The target was the Xcc1710-like domain-containing protein from a Rhodospirillaceae bacterium.

Target sequence: MEITPLVPENRQIVQSYGIGRFKVSQIEYESSIIVLPLRTLSWAVKALNDINYQNLAPILEEDTKIDILLIGCGKSMQLLPRDFSERWRQNSVAVDVMDTGAACRTYNILSAEGRRVAAALIALD

Starting nanobody, numbered sequentially along the chain: QVQLVESGGGLVQAGGSLRLSCGASGTISSFFSMGWYRQASGKQRELVASIYPGDMIVYADSVKGRFTISRDNAKNTVYLQMNSLKPEDTAVYYCKARRNGEYYHLNYWGQGTQVTVSS

Predicted structure:
Amino acid sequence: MEITPLVPENRQIVQSYGIGRFKVSQIEYESSIIVLPLRTLSWAVKALNDINYQNLAPILEEDTKIDILLIGCGKSMQLLPRDFSERWRQNSVAVDVMDTGAACRTYNILSAEGRRVAAALIALD
Amino acid sequence: QVQLVESGGGLVQAGGSLRLSCGASGTISSFFSMGWYRQASGKQRELVASIYPGDMIVYADSVKGRFTISRDNAKNTVYLQMNSLKPEDTAVYYCKARRNGEYYHLNYWGQGTQVTVSS
């Protein structure tokens, strides 16, 4: 008998974003955020250079196994340090960096497909 | 059946040190991660430190620089060296281990060991 994975009932949906703000599953945020499969957290990070393993700990501690981490780096594409993605790959997490708007849209698509995705979204300034 | 057993807790004066250890027994398999959480009276359980694959280590801000987590994968054992202890470190310390399940991680918790730091 094949067992179909349980799809979480509290799936998050990024509804809108703007300067300094997001709306996720009817809740307004006035900061950067981390969108997990079942919940969304405020995030103190304001720039790509502030990201580290410590402030991404929620990804590692999430009960749902996260396969994909989207990083929304603001209004335009930026690069992460060269060994950053490798450390995450050792944890079976594929990291992809894009502008915040693209990350919001990509998160919704992957989440709707049942993928185990999280998004760390730096708010636009 | 996996069992986690903590040891090393106790009463210590402020500024002192303790070393916690946590061993896993039962069916042998590797854990995805091992770590320590604590719960002070009347508060929520909080992360203290965890070790993940590739030596990715996470510490709570309140213990960074004072506590050191380490792991012996051959013994399925995790350690927490706690230095420069403060009264606010007083709590029950829980060992946590995680294995990969099919869709979710499988969590295992120890019963906890009391750490009390007197002023």
């Amino acid at each position: 008998m094949e067992i179909t994975p349980l799809v979480p009932e509290n799936r998050q949906i990024v509804q809108s974003y703007g300067i300094g703000r997001f709306k996720v599953s009817q809740i307004e945020y006035e900061s950067s955020i981390i969108v997990l499969p079942l919940r969304t957290l405020s995030w103190a990070v304001k720039a790509l250079n502030d990201i580290n393993y410590q402030n991404l700990a929620p990804i590692l501690e999430e009960d749902t196994k996260i396969d994909i981490l989207l990083i929304g780096c603001g209004k335009s594409m930026q690069l992460l340090p060269r060994d950053f993605s490798e450390r995450w790959r050792q944890n079976s997490v594929a990291v992809d960096v894009m502008d915040t708007g693209a990350a919001c849209r990509t998160y919704n698509i992957l989440s709707a497909e049942g993928r185990r995705v999280a998004a760390a979204l730096i708010a636009l300034d | 059946q996996v069992q986690l057993v903590e040891s090393g807790g106790g009463l210590v004066q402020a500024g002192g040190s303790l070393r916690l250890s946590c061993g896993a027994s039962g069916t042998i398999s590797s854990f995805f991660s091992m770590g320590w959480y604590r719960q002070a009276s009347g508060k929520q359980r909080e992360l203290v430190a965890s070790i993940y694959p590739g030596d990715m280590i996470v510490y709570a801000d309140s213990v960074k620089g004072r506590f050191t987590i380490s792991r012996d994968n051959a013994k399925n054992t995790v350690y927490l060296q706690m230095n420069s202890l403060k009264p606010e470190d007083t709590a029950v310390y829980y060992c946590k281990a995680r294995r990969n399940g099919e869709y979710y991680h499988l969590n295992y918790w120890g019963q906890g060991t009391q750490v009390t730091v007197s002023s």

All structures and effects on binding described here were computed, and none has been tested experimentally.

The first variant made the binder replacements Ser50→Arg/Tyr104→Asn. Ser50, in CDR2, had grazed target Glu61, and Tyr104, in CDR3, had rested on target Thr64. Relative to the starting sequence, the variant was predicted to bind worse and was set aside. Arg50 formed a salt bridge with target Glu61, and Asn104 lay against target Asp63. The new charge pair may not have repaid the loss of aromatic packing.

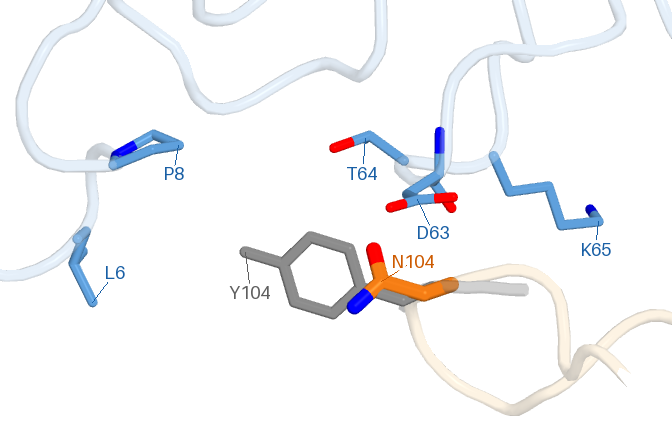
Tyr104→Asn is shown near target Asp63, Thr64 and Lys65, with the old side chain gray, the new one orange and target residues blue. Dashes in these pictures mark polar contacts in a single prediction; the discussion ignores those that don't recur across predictions.

Met56→Ile/Val58→Ile altered CDR2, where Met56 had touched target Tyr53, Leu60, Arg87 and Trp88, and Val58 had touched target Ala57. Predicted binding rose, and this variant became the parent sequence. Ile56 kept only target Tyr53 and Arg87, but Ile58 spread across the target's helical residues Tyr53, Gln54, Ala57 and Leu60, and the binder's Pro53 and Gly54 reached target Gln90. The branched, nonpolar pair probably fitted this surface better, though neither replacement was tested alone.

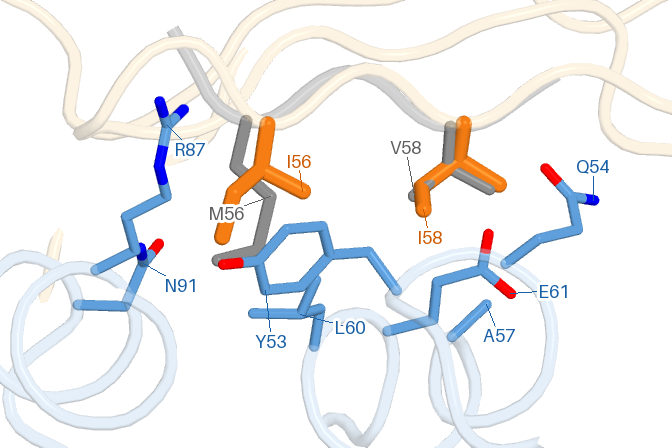
Met56→Ile/Val58→Ile is shown with target Tyr53, Gln54, Ala57, Leu60 and Arg87.

The next change was Ile58→Thr/Tyr103→Ser/His105→Arg. Ile58 had covered the helical patch. In CDR3, Tyr103 had contacted target Thr64 and Arg116, and His105 target Asp63 and Lys65. The modeled outcome was a large decline. Thr58 retained only target Gln54, and Ser103 only its backbone bond to target Lys65, while Arg105 added a hydrogen bond to the backbone of target Glu62. Lost packing at binder positions 58 and 103 was a plausible cause.

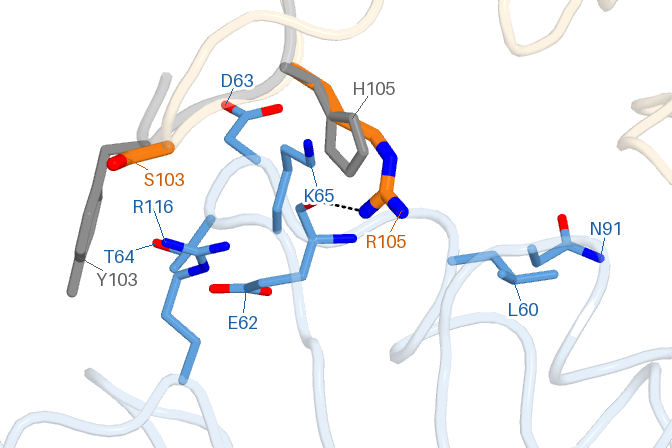
His105→Arg and Tyr103→Ser are shown with target Glu62, Asp63, Thr64, Lys65 and Arg116.

Tyr103→Gln/Tyr104→Trp replaced neighboring binder tyrosines that together had covered target Asp63, Thr64 and Arg116. Relative to the parent sequence, this variant was expected to bind worse. Both new side chains reached target Leu6 and Trp104 stayed on target Thr64, but the pair no longer packed against Asp63 or Arg116. Contact with Leu6 was apparently a poor substitute.

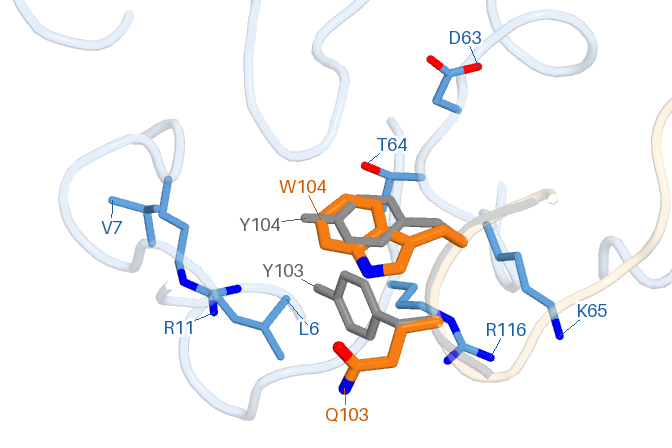
Tyr103→Gln/Tyr104→Trp is shown with target Leu6, Asp63, Thr64 and Arg116.

Ile58→Tyr/Tyr104→Arg changed the isoleucine on the helical patch and the tyrosine over target Asp63 and Thr64. Computed binding dropped. Tyr58 kept target Gln54 and Ala57 but lost Tyr53 and Leu60, while Arg104 formed a salt bridge with target Asp63 and left Thr64. Again, a new charge pair seemed not to compensate for lost packing.

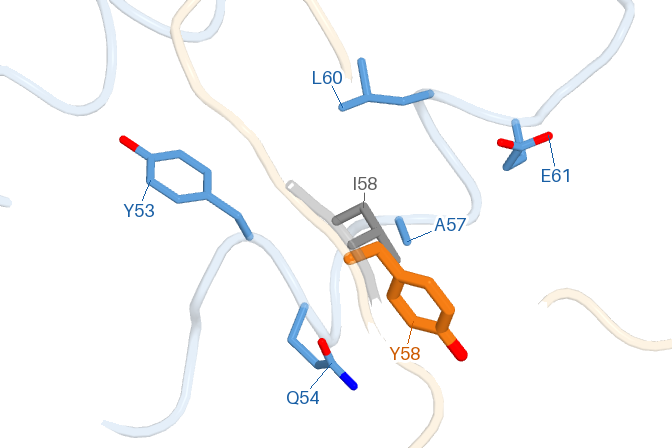
Ile58→Tyr is shown with target Tyr53, Gln54, Ala57 and Leu60.

The binder next received Phe32→Val/Ile58→Thr/Gly101→Ala/Tyr104→Ser. Phe32, in CDR1, had leaned on target Asn91, the backbone of Gly101 had bonded to target Lys65, and Ile58 and Tyr104 had made the packing just described. The predicted result was a steep decline. None of the new residues held a firm contact, and binder Tyr103 lost its backbone pairing with target Lys65. All three binding loops had probably loosened together.

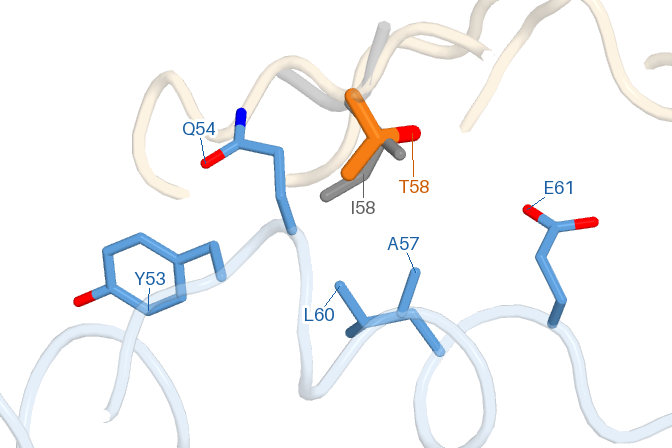
Ile58→Thr is shown with target Tyr53, Gln54, Ala57 and Leu60.

Ile56→Phe/Tyr104→Phe replaced the binder residues lying on target Tyr53 and Arg87 and on target Asp63 and Thr64, respectively. Compared with the parent sequence, the variant was predicted to bind less well. Phe104 preserved the tyrosine's contacts and Phe56 added target Leu60 and Trp88, but binder Ile58 lost target Tyr53 and Gln54, and binder Pro53 lost target Gln90. The larger side chain at position 56 may have displaced its neighbors.

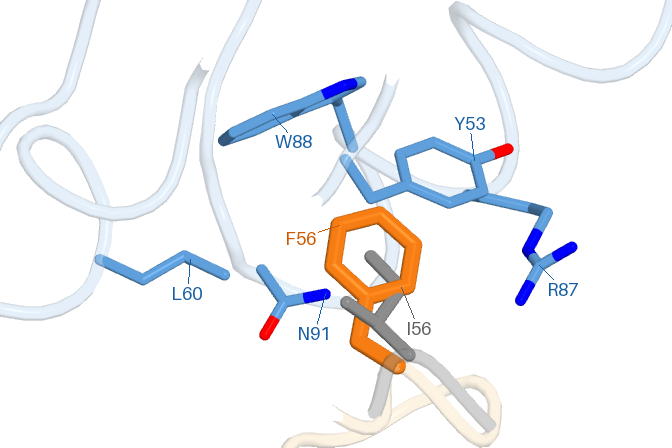
Ile56→Phe is shown with target Tyr53, Leu60, Arg87 and Trp88.

Pro53→Asn/His105→Arg followed. Binder Pro53 had rested against target Gln90 and Asn91, and His105 against target Asp63 and Lys65. Modeled binding rose, and both replacements entered the parent sequence. Asn53 hydrogen-bonded to the backbone of target Gln90, and Arg105 to the backbone of target Ile59, Leu60 and Glu62. Carbonyl groups left exposed at the end of a helix suit such donors, which could explain the gain. Arg105 had also appeared in a much poorer variant, where it lacked the bonds to Ile59 and Leu60, so any benefit probably depended on the accompanying residues.

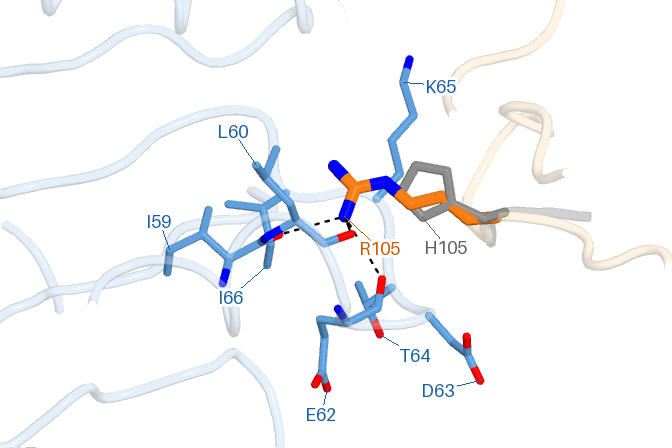
His105→Arg is shown with target Ile59, Leu60, Glu62, Asp63 and Lys65.

The next change was Ser33→Gly/Gly54→Ala/Tyr103→Arg/Asn107→Asp. In the binder, Ser33 had made no lasting contact, and the Gly54 backbone had bonded to target Arg87 and Gln90. Tyr103 had lain on target Arg116 while pairing with the backbone of Lys65, and Asn107 had brushed target Asp63. The computed outcome was an improvement, and all four were carried forward. Ala54 packed against target Arg87 and Gln90, binder Tyr37 and Ser50 gained hydrogen bonds to target Glu61, and binder Tyr52 bonded to the backbone of target Leu60. These gains may have been responsible, since the other contacts offered no explanation: Gly33 made no steady contact, Arg103 kept only the backbone pairing, and Asp107 sat near the like charge of target Asp63.

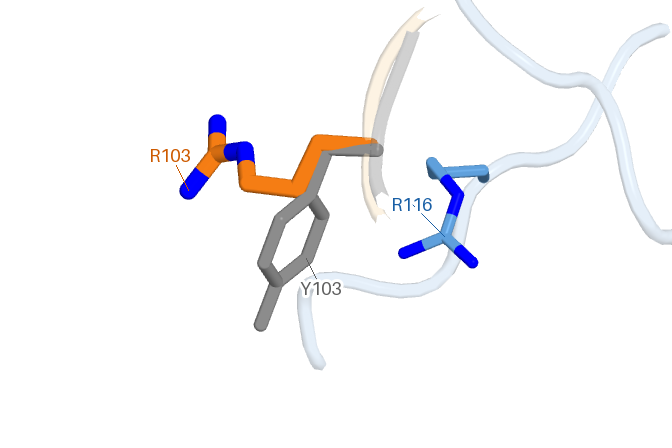
Tyr103→Arg is shown with target Arg116.

Arg103→Tyr/Asp107→Lys revisited the binder arginine paired with target Lys65 and the aspartate beside target Asp63. Relative to the parent sequence, it was expected to bind worse. Tyr103 regained target Arg116 and Lys107 formed a salt bridge with target Asp63, but binder Tyr52 and Glu102 lost hydrogen bonds to target Leu60 and Arg116, respectively. The local contacts looked favorable and did not explain the decline.

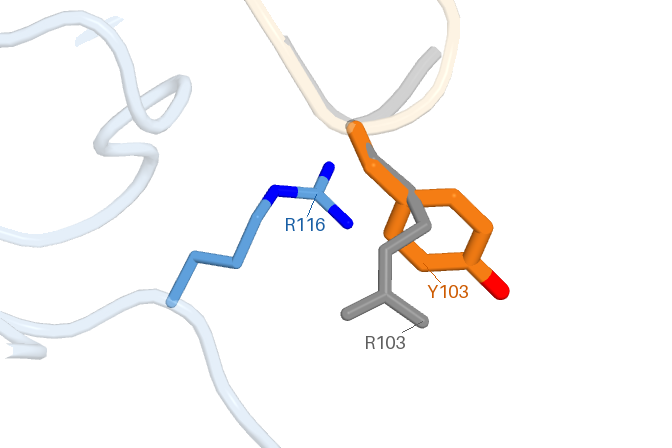
Arg103→Tyr is shown with target Arg116.

Asn53→Gly/Arg103→Met replaced the binder asparagine bonded to target Gln90 and Asn91, along with the same arginine. Predicted binding dropped sharply. Met103 settled on target Arg116, but Gly53 kept only its backbone bond to target Asn91, and binder Tyr37 and Ser50 lost their bonds to target Glu61. Glycine probably removed an anchor and made CDR2 more flexible.

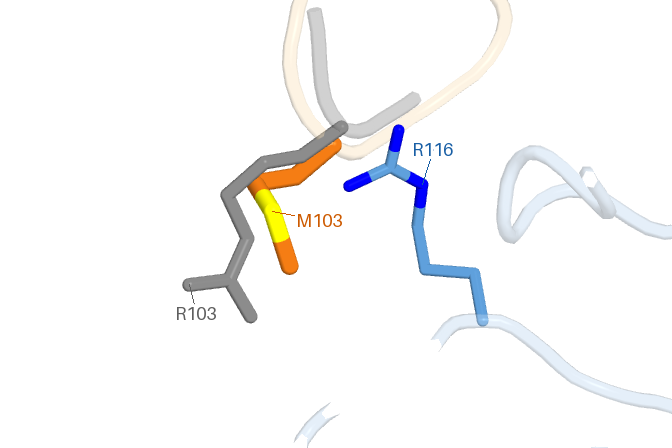
Arg103→Met is shown with target Arg116.

The binder then received Ser50→Asn/Asn53→His/Ala54→Ser/Arg105→Trp. Ser50 had bonded to target Glu61, Asn53 and Ala54 had engaged target Arg87, Gln90 and Asn91, and Arg105 had held the backbone of target Ile59, Leu60 and Glu62. The modeled outcome was a large decline. Asn50 kept the Glu61 bond and Ser54 bonded to target Gln90, but His53 lost the bond to that residue's backbone. Trp105 gave up the bonds to target Ile59 and Leu60 and the backbone pairing with Asp63. An indole probably could not replace arginine's spread of donors.

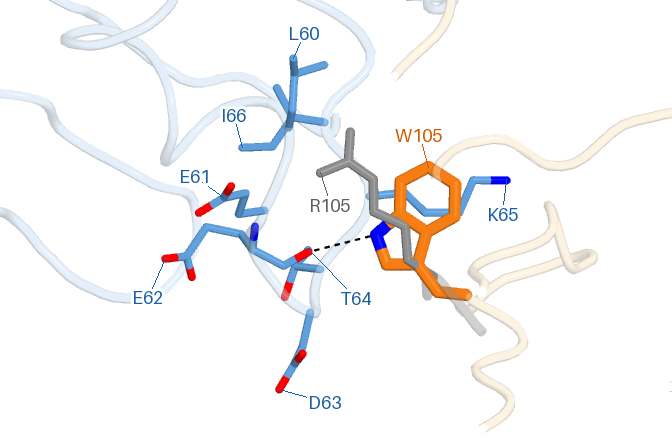
Arg105→Trp is shown with target Leu60, Glu62, Asp63 and Lys65.

Ala54→Val/Arg105→Lys changed the binder alanine against target Arg87 and Gln90 and the arginine holding the target backbone. Compared with the parent sequence, the variant was predicted to bind worse. Val54 kept the same partners, and Lys105 still bonded to target Ile59, Leu60 and Glu62, though it no longer packed against Leu60. Binder Arg98 lost its bond to the backbone of target Glu62. Such small differences only partly explained the result.

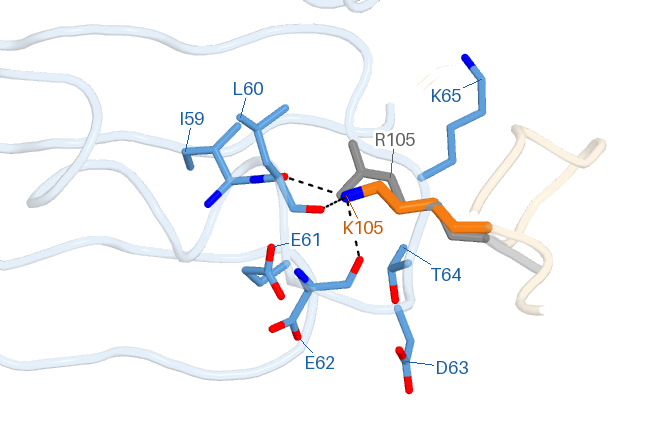
Arg105→Lys is shown with target Ile59, Leu60, Glu62 and Lys65.

In Phe32→Tyr/Ser50→Gln/Arg105→Tyr, the outgoing Phe32 had skimmed target Leu60 and Asn91, Ser50 had bonded to target Glu61, and Arg105 had held the same stretch of backbone. Computed binding fell steeply. Tyr105 lay along target Glu62, Asp63 and Lys65 without arginine's side-chain hydrogen bonds. Tyr32 hardly reached target Asn91, Gln50 had no steady partner, and binder Tyr37 and Tyr52 released target Glu61. The loss of hydrogen bonds at both sites was the likely cause.

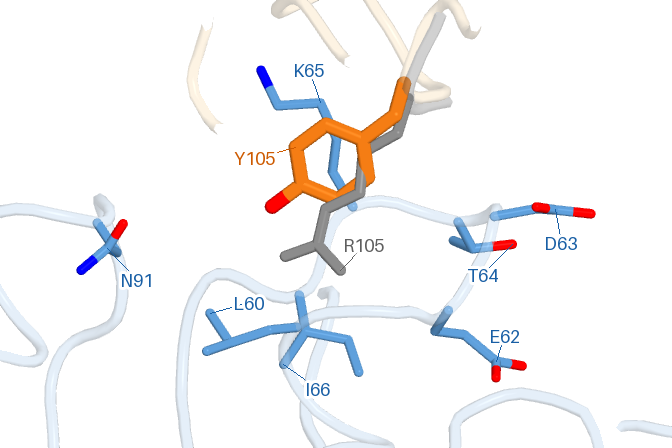
Arg105→Tyr is shown with target Leu60, Glu62, Asp63 and Lys65.

The next change was Ile58→Thr/Tyr104→Asp. In this parent sequence, Ile58 had rested on target Ala57, and Tyr104 had only brushed target Asp63, Thr64 and Lys65. The predicted outcome was a large decline. Thr58 bonded to target Glu61, which binder Tyr37 and Tyr52 released, and Asp104 merely grazed target Lys65. Threonine may have been too polar for the helical patch, and aspartate may have been unwelcome beside the acidic loop.

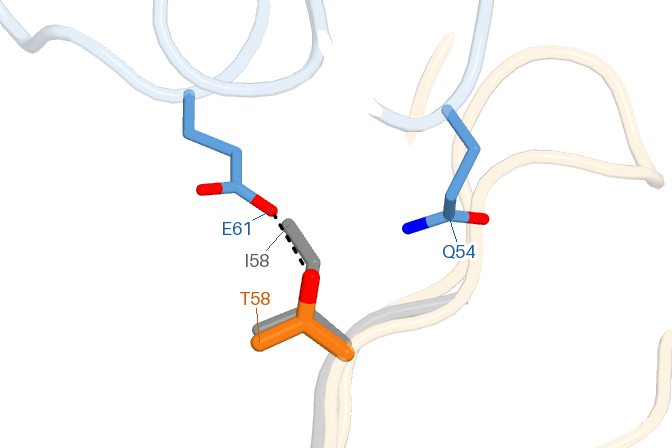
Ile58→Thr is shown with target Gln54 and Glu61, with the old binder laid onto the new pose.

Phe31→Leu/Phe32→Leu/Tyr52→Trp altered CDR1 and CDR2. Phe31 had made no stable contact, Phe32 had skimmed target Leu60 and Asn91, and Tyr52 had both packed against and hydrogen-bonded to target Leu60 and Glu61. Modeled binding rose, and the replacements were kept. Leu32 sat against target Asn91, Trp52 against target Leu60, and binder Ile58 regained target Gln54. The hydrogen bonds from binder positions 37, 50 and 52 to target Glu61 disappeared, suggesting that a better nonpolar fit outweighed them.

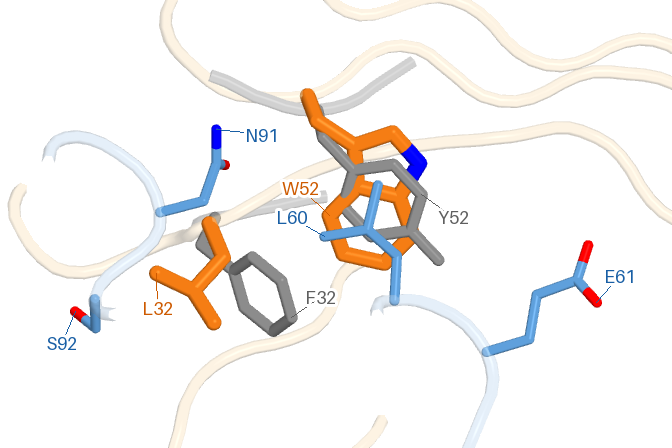
Tyr52→Trp and Phe32→Leu are shown with target Leu60, Glu61, Asn91 and Ser92.

That variant was the best overall. It was predicted to bind far better than the starting nanobody, and its interface was modeled with confidence.

Final sequence: QVQLVESGGGLVQAGGSLRLSCGASGTISSLLGMGWYRQASGKQRELVASIWNADIIIYADSVKGRFTISRDNAKNTVYLQMNSLKPEDTAVYYCKARRNGERYRLDYWGQGTQVTVSS

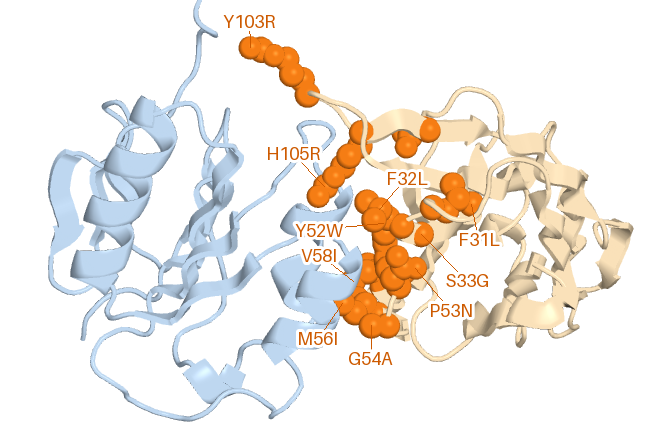
The final complex is shown with the target pale blue, the binder pale orange and the side chains that differ from the start as orange spheres.

The predictions favored a binder that covered the target's helices with CDR2 and hydrogen-bonded to the adjoining loop with CDR3, although every replacement came in combination and individual preferences remained inferences. On the helices, they favored isoleucine at binder positions 56 and 58, Trp52 on target Leu60, Leu32 on target Asn91, a small Ala54 against target Arg87 and Gln90, and Asn53 as a donor to the Gln90 backbone. In CDR3, they favored Arg105 and the unvaried Arg98 holding the target backbone from Ile59 to Glu62, with Arg98 also forming a salt bridge to target Asp63. The backbones of binder Arg103 and Arg105 paired with target Lys65 and Asp63, and Tyr104 lay between them on target Thr64.

Every variant that replaced binder Ile58, Tyr104, Asn53 or Arg105 was predicted to bind worse, and those with threonine at 58 or tryptophan or tyrosine at 105 much worse. Variants that added salt bridges to target Glu61 or Asp63 also declined, while the best design tolerated like charges near target Asp63 and Arg116. On this target, the predictions argued against trading close packing or hydrogen bonds to the backbone for additional charge pairs.